The target was a YwpF-like protein from Bacillales, possibly a single domain of it. Its binding site lay mostly on β-strands, where hydrophobic side chains sat among polar and charged ones.

Target sequence: MKTFKLLQLEVQGQDLPLEDGVIINQENSRQSWLLEAFLTEDMNAFLTPLLEEQTVVHARAVISFPDNEPAPFELVVRAIKPIGERVSVLFSGKLVARRQQYAEQLLASLLAEDLSEEQLLTQFKTGMRNRPRL

Starting nanobody sequence: QVQLQESGGGLVQAGGSLRLSCAVSGITFSRYRFYWYRQAPGKQRELVAIIFSSGNIYYADSAKGRFTISRDNTKNTVYLQMDNLKPEDTAVYYCNASRNGTDYWGQGTQVTVSS

Backbone model:
Amino acid sequence: MKTFKLLQLEVQGQDLPLEDGVIINQENSRQSWLLEAFLTEDMNAFLTPLLEEQTVVHARAVISFPDNEPAPFELVVRAIKPIGERVSVLFSGKLVARRQQYAEQLLASLLAEDLSEEQLLTQFKTGMRNRPRL
Amino acid sequence: QVQLQESGGGLVQAGGSLRLSCAVSGITFSRYRFYWYRQAPGKQRELVAIIFSSGNIYYADSAKGRFTISRDNTKNTVYLQMDNLKPEDTAVYYCNASRNGTDYWGQGTQVTVSS
């Protein structure tokens, strides 16, 4: 199990007002991760529906150093705990395939289609930005 | 300097209960998150539960509904209440304190569940 500093967290395009955070790679057979985000203010209107519905969300996390490329995750909200005016949010989920490995998988998928060179380039650029499930 | 001391293990019949304690000294207890791990002979160490400094809690699937983690900041102690114990819960149980990439481990306490 390895732990890392969580520096920024974007969930479904919404930046969370992160004061502090931790990411835990459990290094188990499920390849599961835990994220705790300590927020400067509550985000109940945004977070409560996600918790109640157990919605799988797309997230982007900056880990360890501010200049690192954001890592993509698929997360579920597990708990929301108020602490005065602040809130601790617990997420669990999985790291989306690493950038290089994903790029290879995406390219292989697109090469199996009958695409023009222009379509291939456009769809590859879009796919790398949006990281659709392959 | 930093010490984590587990206690409360022992031999118990299936269906029984045990309460593990982890007494902590040498750190600012309230700032740390705490883990319980277990390791059965010939198996990898596995997570049982986490209690964060915020009081948020995570349980592994094997622990949900049967085990309860808690902390008492006045006694600098972490607990694991284990109910409805099964032979497969037999393992050495370890306490871990973690903050900012630094981990401290206890020596472990043996739990043995007979059928």
């Amino acid at each position: 199990m390895k732990t890392f500093k969580l520096l920024q967290l974007e969930v479904q395009g919404q930046d969370l007002p992160l004061e502090d955070g931790v990411i835990i790679n459990q290094e188990n057979s499920r390849q599961s991760w835990l994220l705790e985000a300590f927020l400067t203010e509550d985000m109940n209107a945004f977070l409560t529906p996600l918790l109640e519905e157990q919605t799988v969300v797309h997230a982007r996390a900056v880990i360890s150093f501010p200049d690192n490329e954001p890592a993509p995750f698929e997360l579920v909200v597990r708990a929301i705990k108020p602490i005065g005016e602040r809130v601790s949010v617990l997420f669990s989920g999985k790291l989306v395939a690493r950038r290089q490995q994903y790029a290879e998988q995406l390219l292989a998928s697109l090469l199996a289609e009958d695409l023009s060179e222009e379509q291939l380039l456009t769809q590859f650029k879009t796919g790398m930005r949006n990281r659709p499930r392959l | 300097q930093v010490q984590l001391q587990e206690s409360g293990g022992g031999l118990v019949q299936a269906g029984g209960s045990l309460r593990l304690s982890c007494a902590v000294s040498g750190i600012t207890f309230s700032r740390y998150r705490f883990y319980w791990y277990r390791q059965a002979p010939g198996k990898q160490r596995e997570l049982v539960a986490i209690i964060f400094s915020s009081g948020n809690i995570y349980y592994a699937d094997s622990a949900k509904g049967r085990f309860t983690i808690s902390r008492d900041n006045t006694k600098n102690t972490v607990y694991l209440q284990m109910d409805n114990l099964k032979p497969e819960d037999t393992a050495v149980y370890y306490c871990n304190a973690s903050r900012n990439g630094t981990d401290y481990w206890g020596q472990g306490t043996q739990v043995t569940v007979s059928s």

All structures and binding effects described here were computed, not measured. Numbering runs sequentially along each chain rather than by an antibody scheme.

The starting binder made much of its contact through CDR2, where Phe52 rested against the target's Val22, Ile24, Exact36 and Leu90, with Ser54, Asn56 and Tyr58 engaged nearby. Each variant was made from the best design so far, the incumbent.

For the Ser54 to Glu variant, predicted binding deteriorated. The serine had hydrogen-bonded to the target's Glu36 and Ser88. The variant could not be placed reliably, but putting a carboxylate beside an acidic partner plausibly turned a hydrogen bond into repulsion.

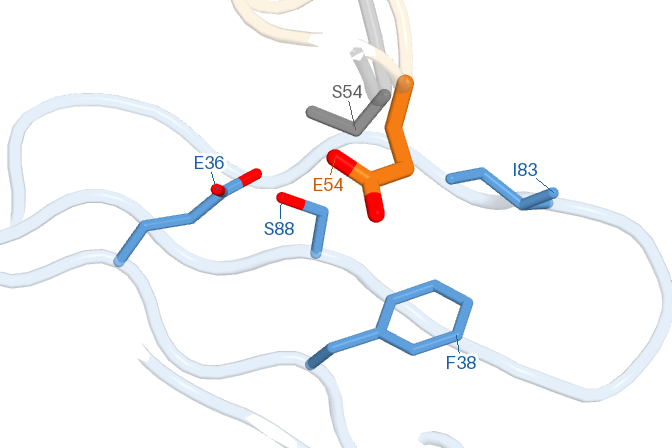
Ser54 to Glu, with the old side chain gray, the new one orange, and target residues Glu36, Phe38, Ile83 and Ser88 blue. Throughout, dashed lines are the polar contacts of just the one model drawn; the discussion ignores those that don't recur across predictions.

Applied to the incumbent, Ile50 to Gly was predicted to disfavor binding strongly. This CDR2 isoleucine had only grazed the target's Ile24 and Leu34, and no dependable pose emerged without it. Such light contact hardly explained the loss; the side chain may also have braced its neighbors.

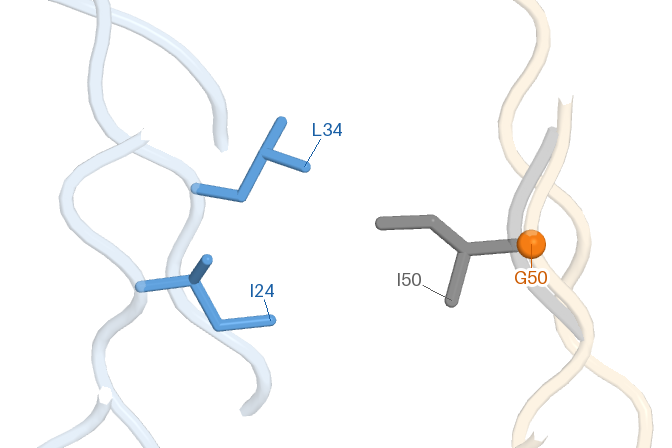
Ile50 to Gly, beside target residues Ile24 and Leu34.

The Arg33 to Asn variant's computed affinity was lower than the incumbent's. This CDR1 arginine had lain against the target's Val22. Asparagine was perhaps too short to do the same, though its placement was uncertain.

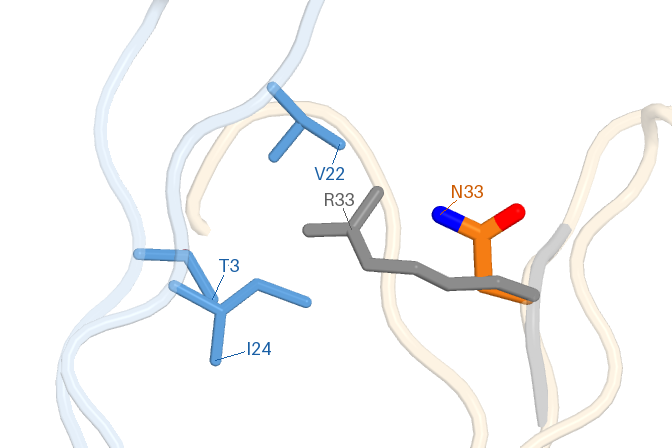
Arg33 to Asn, with target residues Thr3, Val22 and Ile24.

For Ser98 to Ala, modelled binding was weaker. This CDR3 serine had no stable contact with the target and the variant had no reliable pose, so contacts did not explain the result.

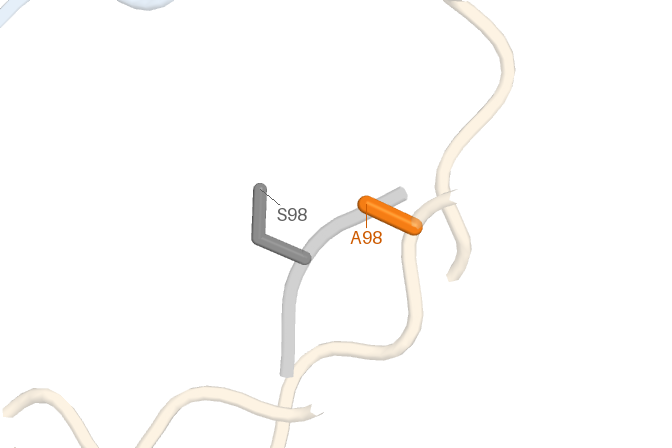
Ser98 to Ala, with no target residue close enough to draw.

For the Ser54 to Thr variant, predicted binding improved, making it the incumbent. Threonine kept the hydrogen bonds to the target's Glu36 and Ser88 and added packing against Phe38, Ile83 and Ser88. Its extra methyl group apparently filled spare room without sacrificing the hydroxyl, outweighing the loss of packing between binder Arg33 and target Val22.

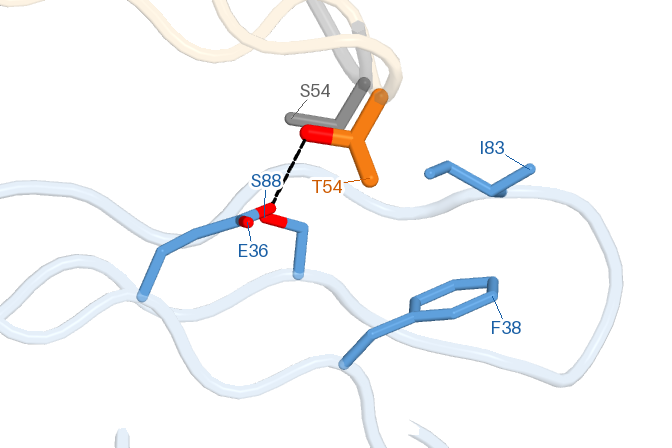
Ser54 to Thr, among target residues Glu36, Phe38, Ile83 and Ser88.

Applied together, Arg33 to Gln, Gly55 to Ile and Tyr58 to Glu strongly disfavored modelled binding. The arginine and glycine had made only glancing contact, whereas the tyrosine had by then settled on the target's Leu34 and Leu90. A charge would suit those leucines poorly, but the pose was unresolved and no single mutation could be blamed.

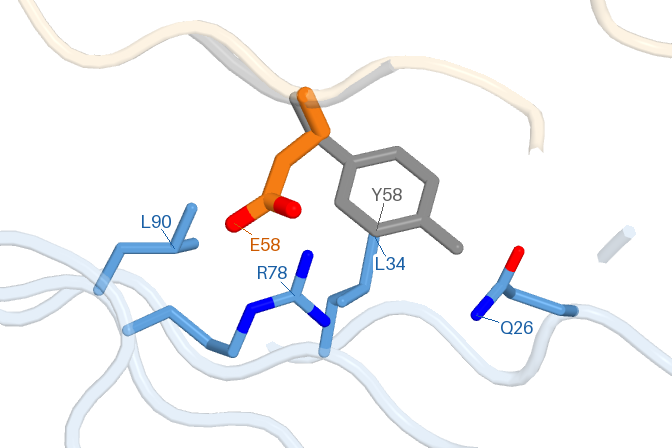
Tyr58 to Glu, with target residues Gln26, Leu34, Arg78 and Leu90.

The Asn100 to Ile variant's expected affinity was far below the incumbent's. The CDR3 asparagine had made no lasting target contact, and the variant could not be positioned with confidence, leaving the drop unexplained.

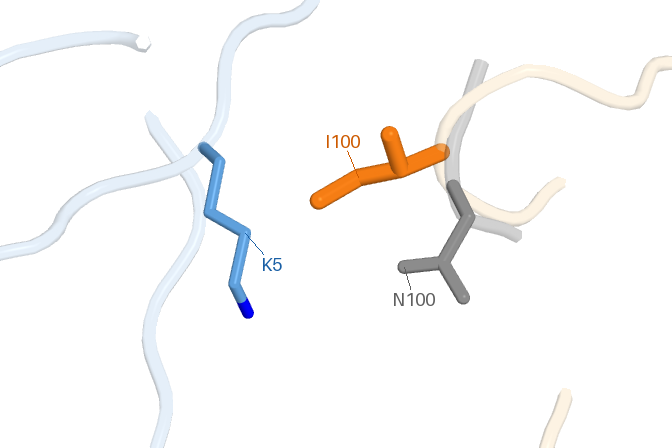
Asn100 to Ile, with target residue Lys5.

For Ser53 to Arg, Ser98 to Gly and Arg99 to Gly, predicted binding was stronger, and all three were carried forward. Position 53 in CDR2, previously unengaged, now formed a salt bridge with the target's Asp20, and binder Arg33 regained its packing on target Val22. Neither CDR3 position held a steady contact before or after. The new charge pair was the most visible explanation, although the glycines might have helped by changing the loop's flexibility.

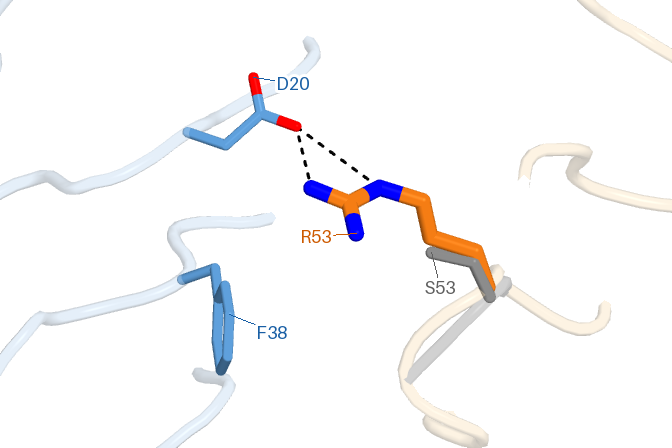
Ser53 to Arg, with target residues Asp20 and Phe38.

For the Arg33 to Asp variant, computed binding deteriorated. Aspartate only brushed the target's Val22, where arginine had packed, and a new contact between binder Tyr35 and target Ile24 did not compensate. A short, acidic side chain was probably ill suited to a site that already carried acidic groups.

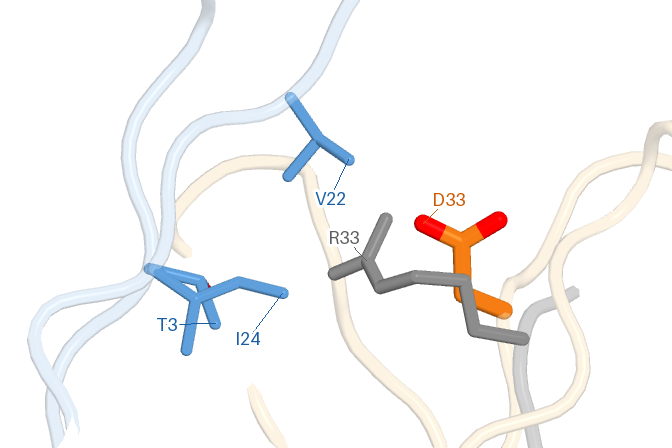
Arg33 to Asp, near target residues Thr3, Val22 and Ile24.

Applied to the incumbent, Phe52 to Asp, Asn56 to Tyr and Tyr58 to His were predicted to disfavor binding sharply, and gave no trustworthy pose. The two original aromatic rings had covered the target's Val22, Ile24, Leu34 and Leu90, while the asparagine had touched its Lys81 and hydrogen-bonded to its Ser88. Hydrophobic cover and polar anchoring probably suffered together.

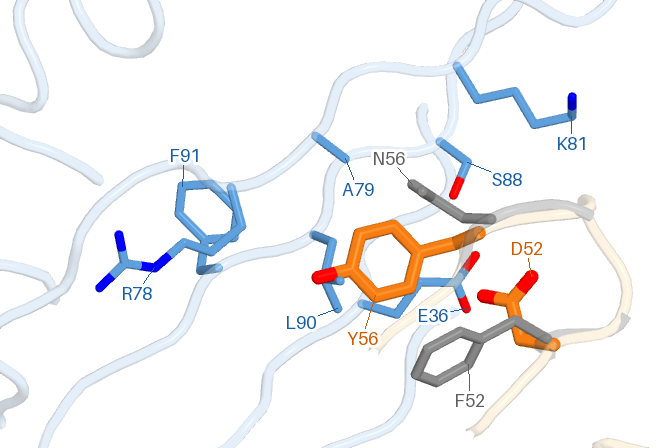
Asn56 to Tyr and Phe52 to Asp, with target residues including Glu36, Lys81, Ser88 and Leu90.

With Arg53 to Pro, Thr54 to Ser and Asn56 to Leu, modelled affinity was much lower than the incumbent's. Proline lost the salt bridge to target Asp20. Serine still bonded to target Glu36 and gained a backbone hydrogen bond with Lys81, but gave up threonine's packing and its bond to Ser88. Leucine traded hydrogen bonds for packing on the target's Ala79, Ser88, Val89 and Leu90. Binder Leu47 and Phe52 also slipped off target Met1 and Val22, respectively. The new contacts seemingly could not repay these combined losses.

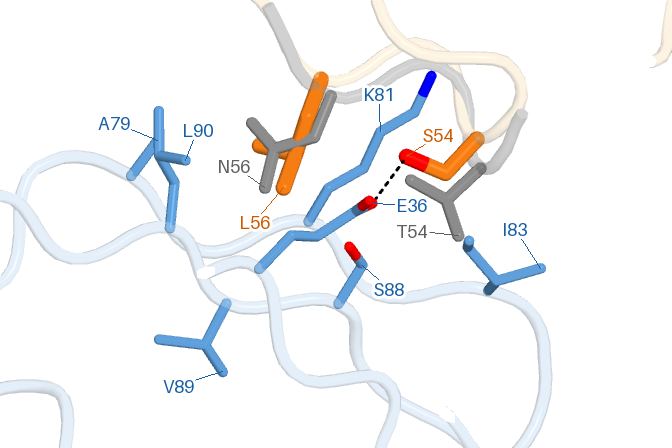
Asn56 to Leu and Thr54 to Ser, with target residues including Glu36, Ala79, Lys81 and Ser88.

For Ile50 to Ser, Thr54 to Val and Tyr58 to Glu, predicted binding was far weaker, with no clear pose. Valine resembles threonine in shape but lacks a hydroxyl to offer the target's Glu36 and Ser88. The other mutations put polar groups where the binder had faced the target's Ile24, Leu34 and Leu90. Any of these could have contributed.

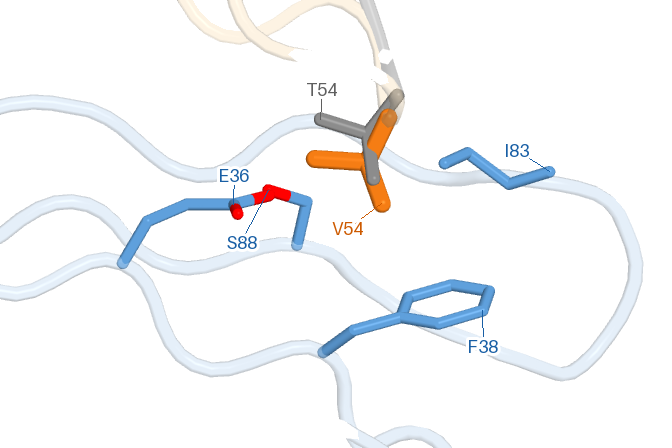
Thr54 to Val, among target residues Glu36, Phe38, Ile83 and Ser88.

For the variant combining Arg33 to Tyr, Thr54 to Val and Gly55 to Val, computed binding deteriorated greatly. It replaced the arginine lying on target Val22, again removed the hydroxyl at 54, and added bulk where glycine had skimmed target Lys81. Crowding or strain in CDR2 was possible, but no reliable pose was available to show it.

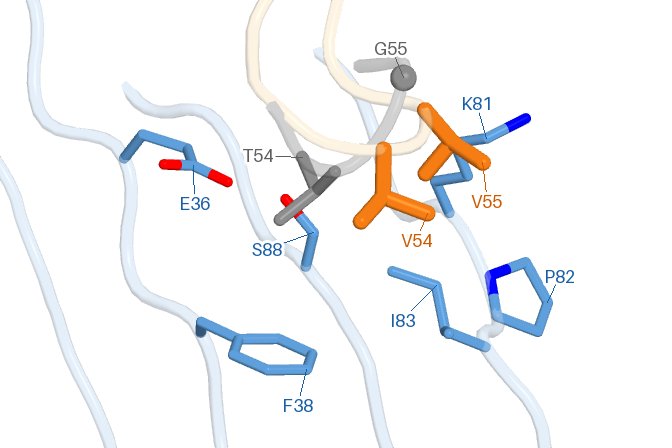
Thr54 to Val and Gly55 to Val, with target residues including Glu36, Lys81, Ile83 and Ser88.

Applied together, Phe52 to Glu, Gly55 to Lys and Asn56 to Tyr heavily disfavored predicted binding and left the pose undetermined. Once more, an acid replaced the ring on the target's hydrophobic patch, and the asparagine bonded to target Ser88 was removed. The new lysine may also have been repelled by target Lys81, though these effects could not be separated.

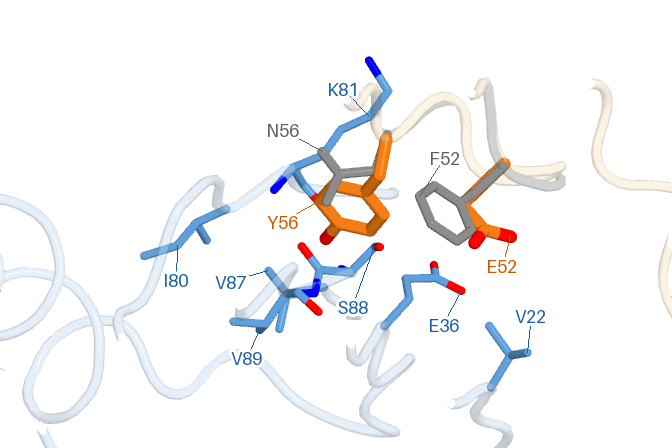
Phe52 to Glu and Asn56 to Tyr, with target residues including Val22, Glu36, Lys81 and Ser88.

The Tyr58 to Ile variant's predicted affinity was higher than the incumbent's, and the mutation was kept. Tyrosine had rested on the target's Leu34 and Leu90; isoleucine nestled against Met1, Ile24 and Leu34 as the pose shifted. Binder Arg33 gained a salt bridge to target Asp20, and binder Arg31 reached target Phe38, though it also approached the like-charged Arg86. Binder Tyr35 and Phe52 lost their packing on target Met1 and Val22, and Thr54 lost its hydrogen bond to target Glu36. The benefit may therefore have come as much from reseating the binder as from the local hydrophobic fit.

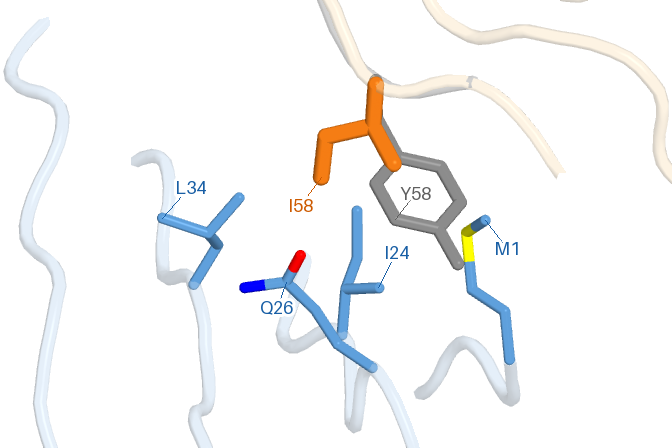
Tyr58 to Ile, with target residues Met1, Ile24, Gln26 and Leu34.

For Arg33 to Gln, modelled binding was much weaker. In the shifted pose, the arginine had formed salt bridges with the target's Asp20 and Glu36 while lying against Val22. The variant could not be placed confidently, but neutral glutamine cannot form such bridges, which likely accounted for the loss.

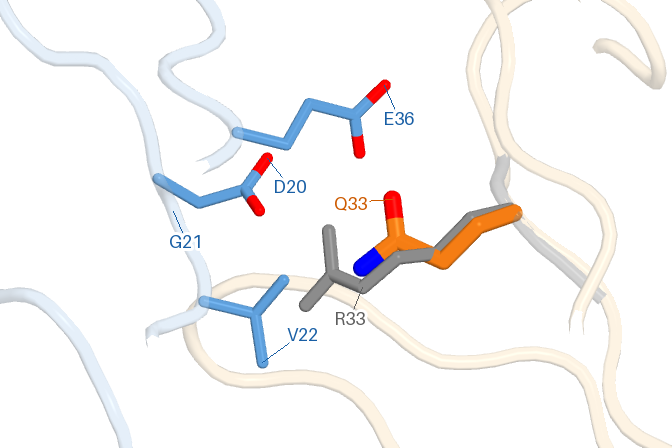
Arg33 to Gln, with target residues Asp20, Gly21, Val22 and Glu36.

For the variant with Thr54 to Met, Gly99 to Tyr and Gly101 to Lys, predicted binding deteriorated. Methionine extended threonine's packing on target Ala79 and Ser88 to Lys81, Val89 and Leu90. Both glycines had grazed target Asp20; tyrosine now hydrogen-bonded to the target's Glu19 and leaned on Glu19, Asp20 and Phe38, while lysine found no steady partner. Binder Asn100 gained packing on target Asp20, and binder Arg53 lost its packing on target Ser88. The broader contact did not explain the poorer result.

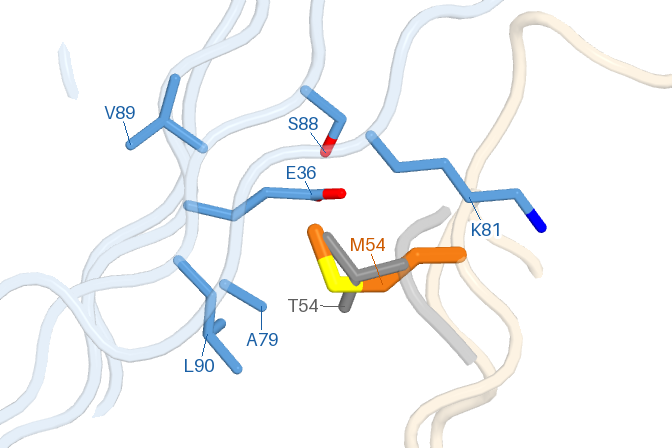
Thr54 to Met, with target residues including Ala79, Lys81, Ser88, Val89 and Leu90.

The best design overall carried Ser53 to Arg, Ser54 to Thr, Tyr58 to Ile, Ser98 to Gly and Arg99 to Gly. It was predicted to bind far better than the starting nanobody, with moderate confidence in the modelled interface.

Final sequence: QVQLQESGGGLVQAGGSLRLSCAVSGITFSRYRFYWYRQAPGKQRELVAIIFRTGNIIYADSAKGRFTISRDNTKNTVYLQMDNLKPEDTAVYYCNAGGNGTDYWGQGTQVTVSS

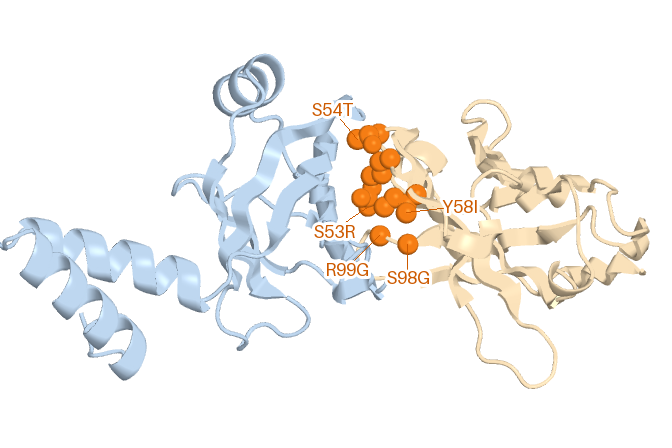
The final complex, with the target pale blue, the binder pale orange and side chains that differ from the start as orange spheres.

The predictions favored a binder that met this target's acidic residues with positive charge and its hydrophobic patch with nonpolar side chains. Arginines at binder positions 33 and 53 paired with the target's Asp20 and Glu36. The binder's Phe52, Ile50 and Ile58, helped by framework Leu47, together covered the target's Met1, Ile24, Leu34 and Leu90. Compact threonine was preferred at 54, and asparagine was best retained at 100, where it ended up making a backbone hydrogen bond with target Asp20. Support for the binder's Phe52, Arg53, Gly55, Asn56 and CDR3 glycines was less direct, since they were only tested in combinations.

The predictions argued against replacing Arg33, stripping the side chain from position 50, or bringing acidic residues into the contact face of CDR2. They also gave no support to adding bulk merely to touch more of the target.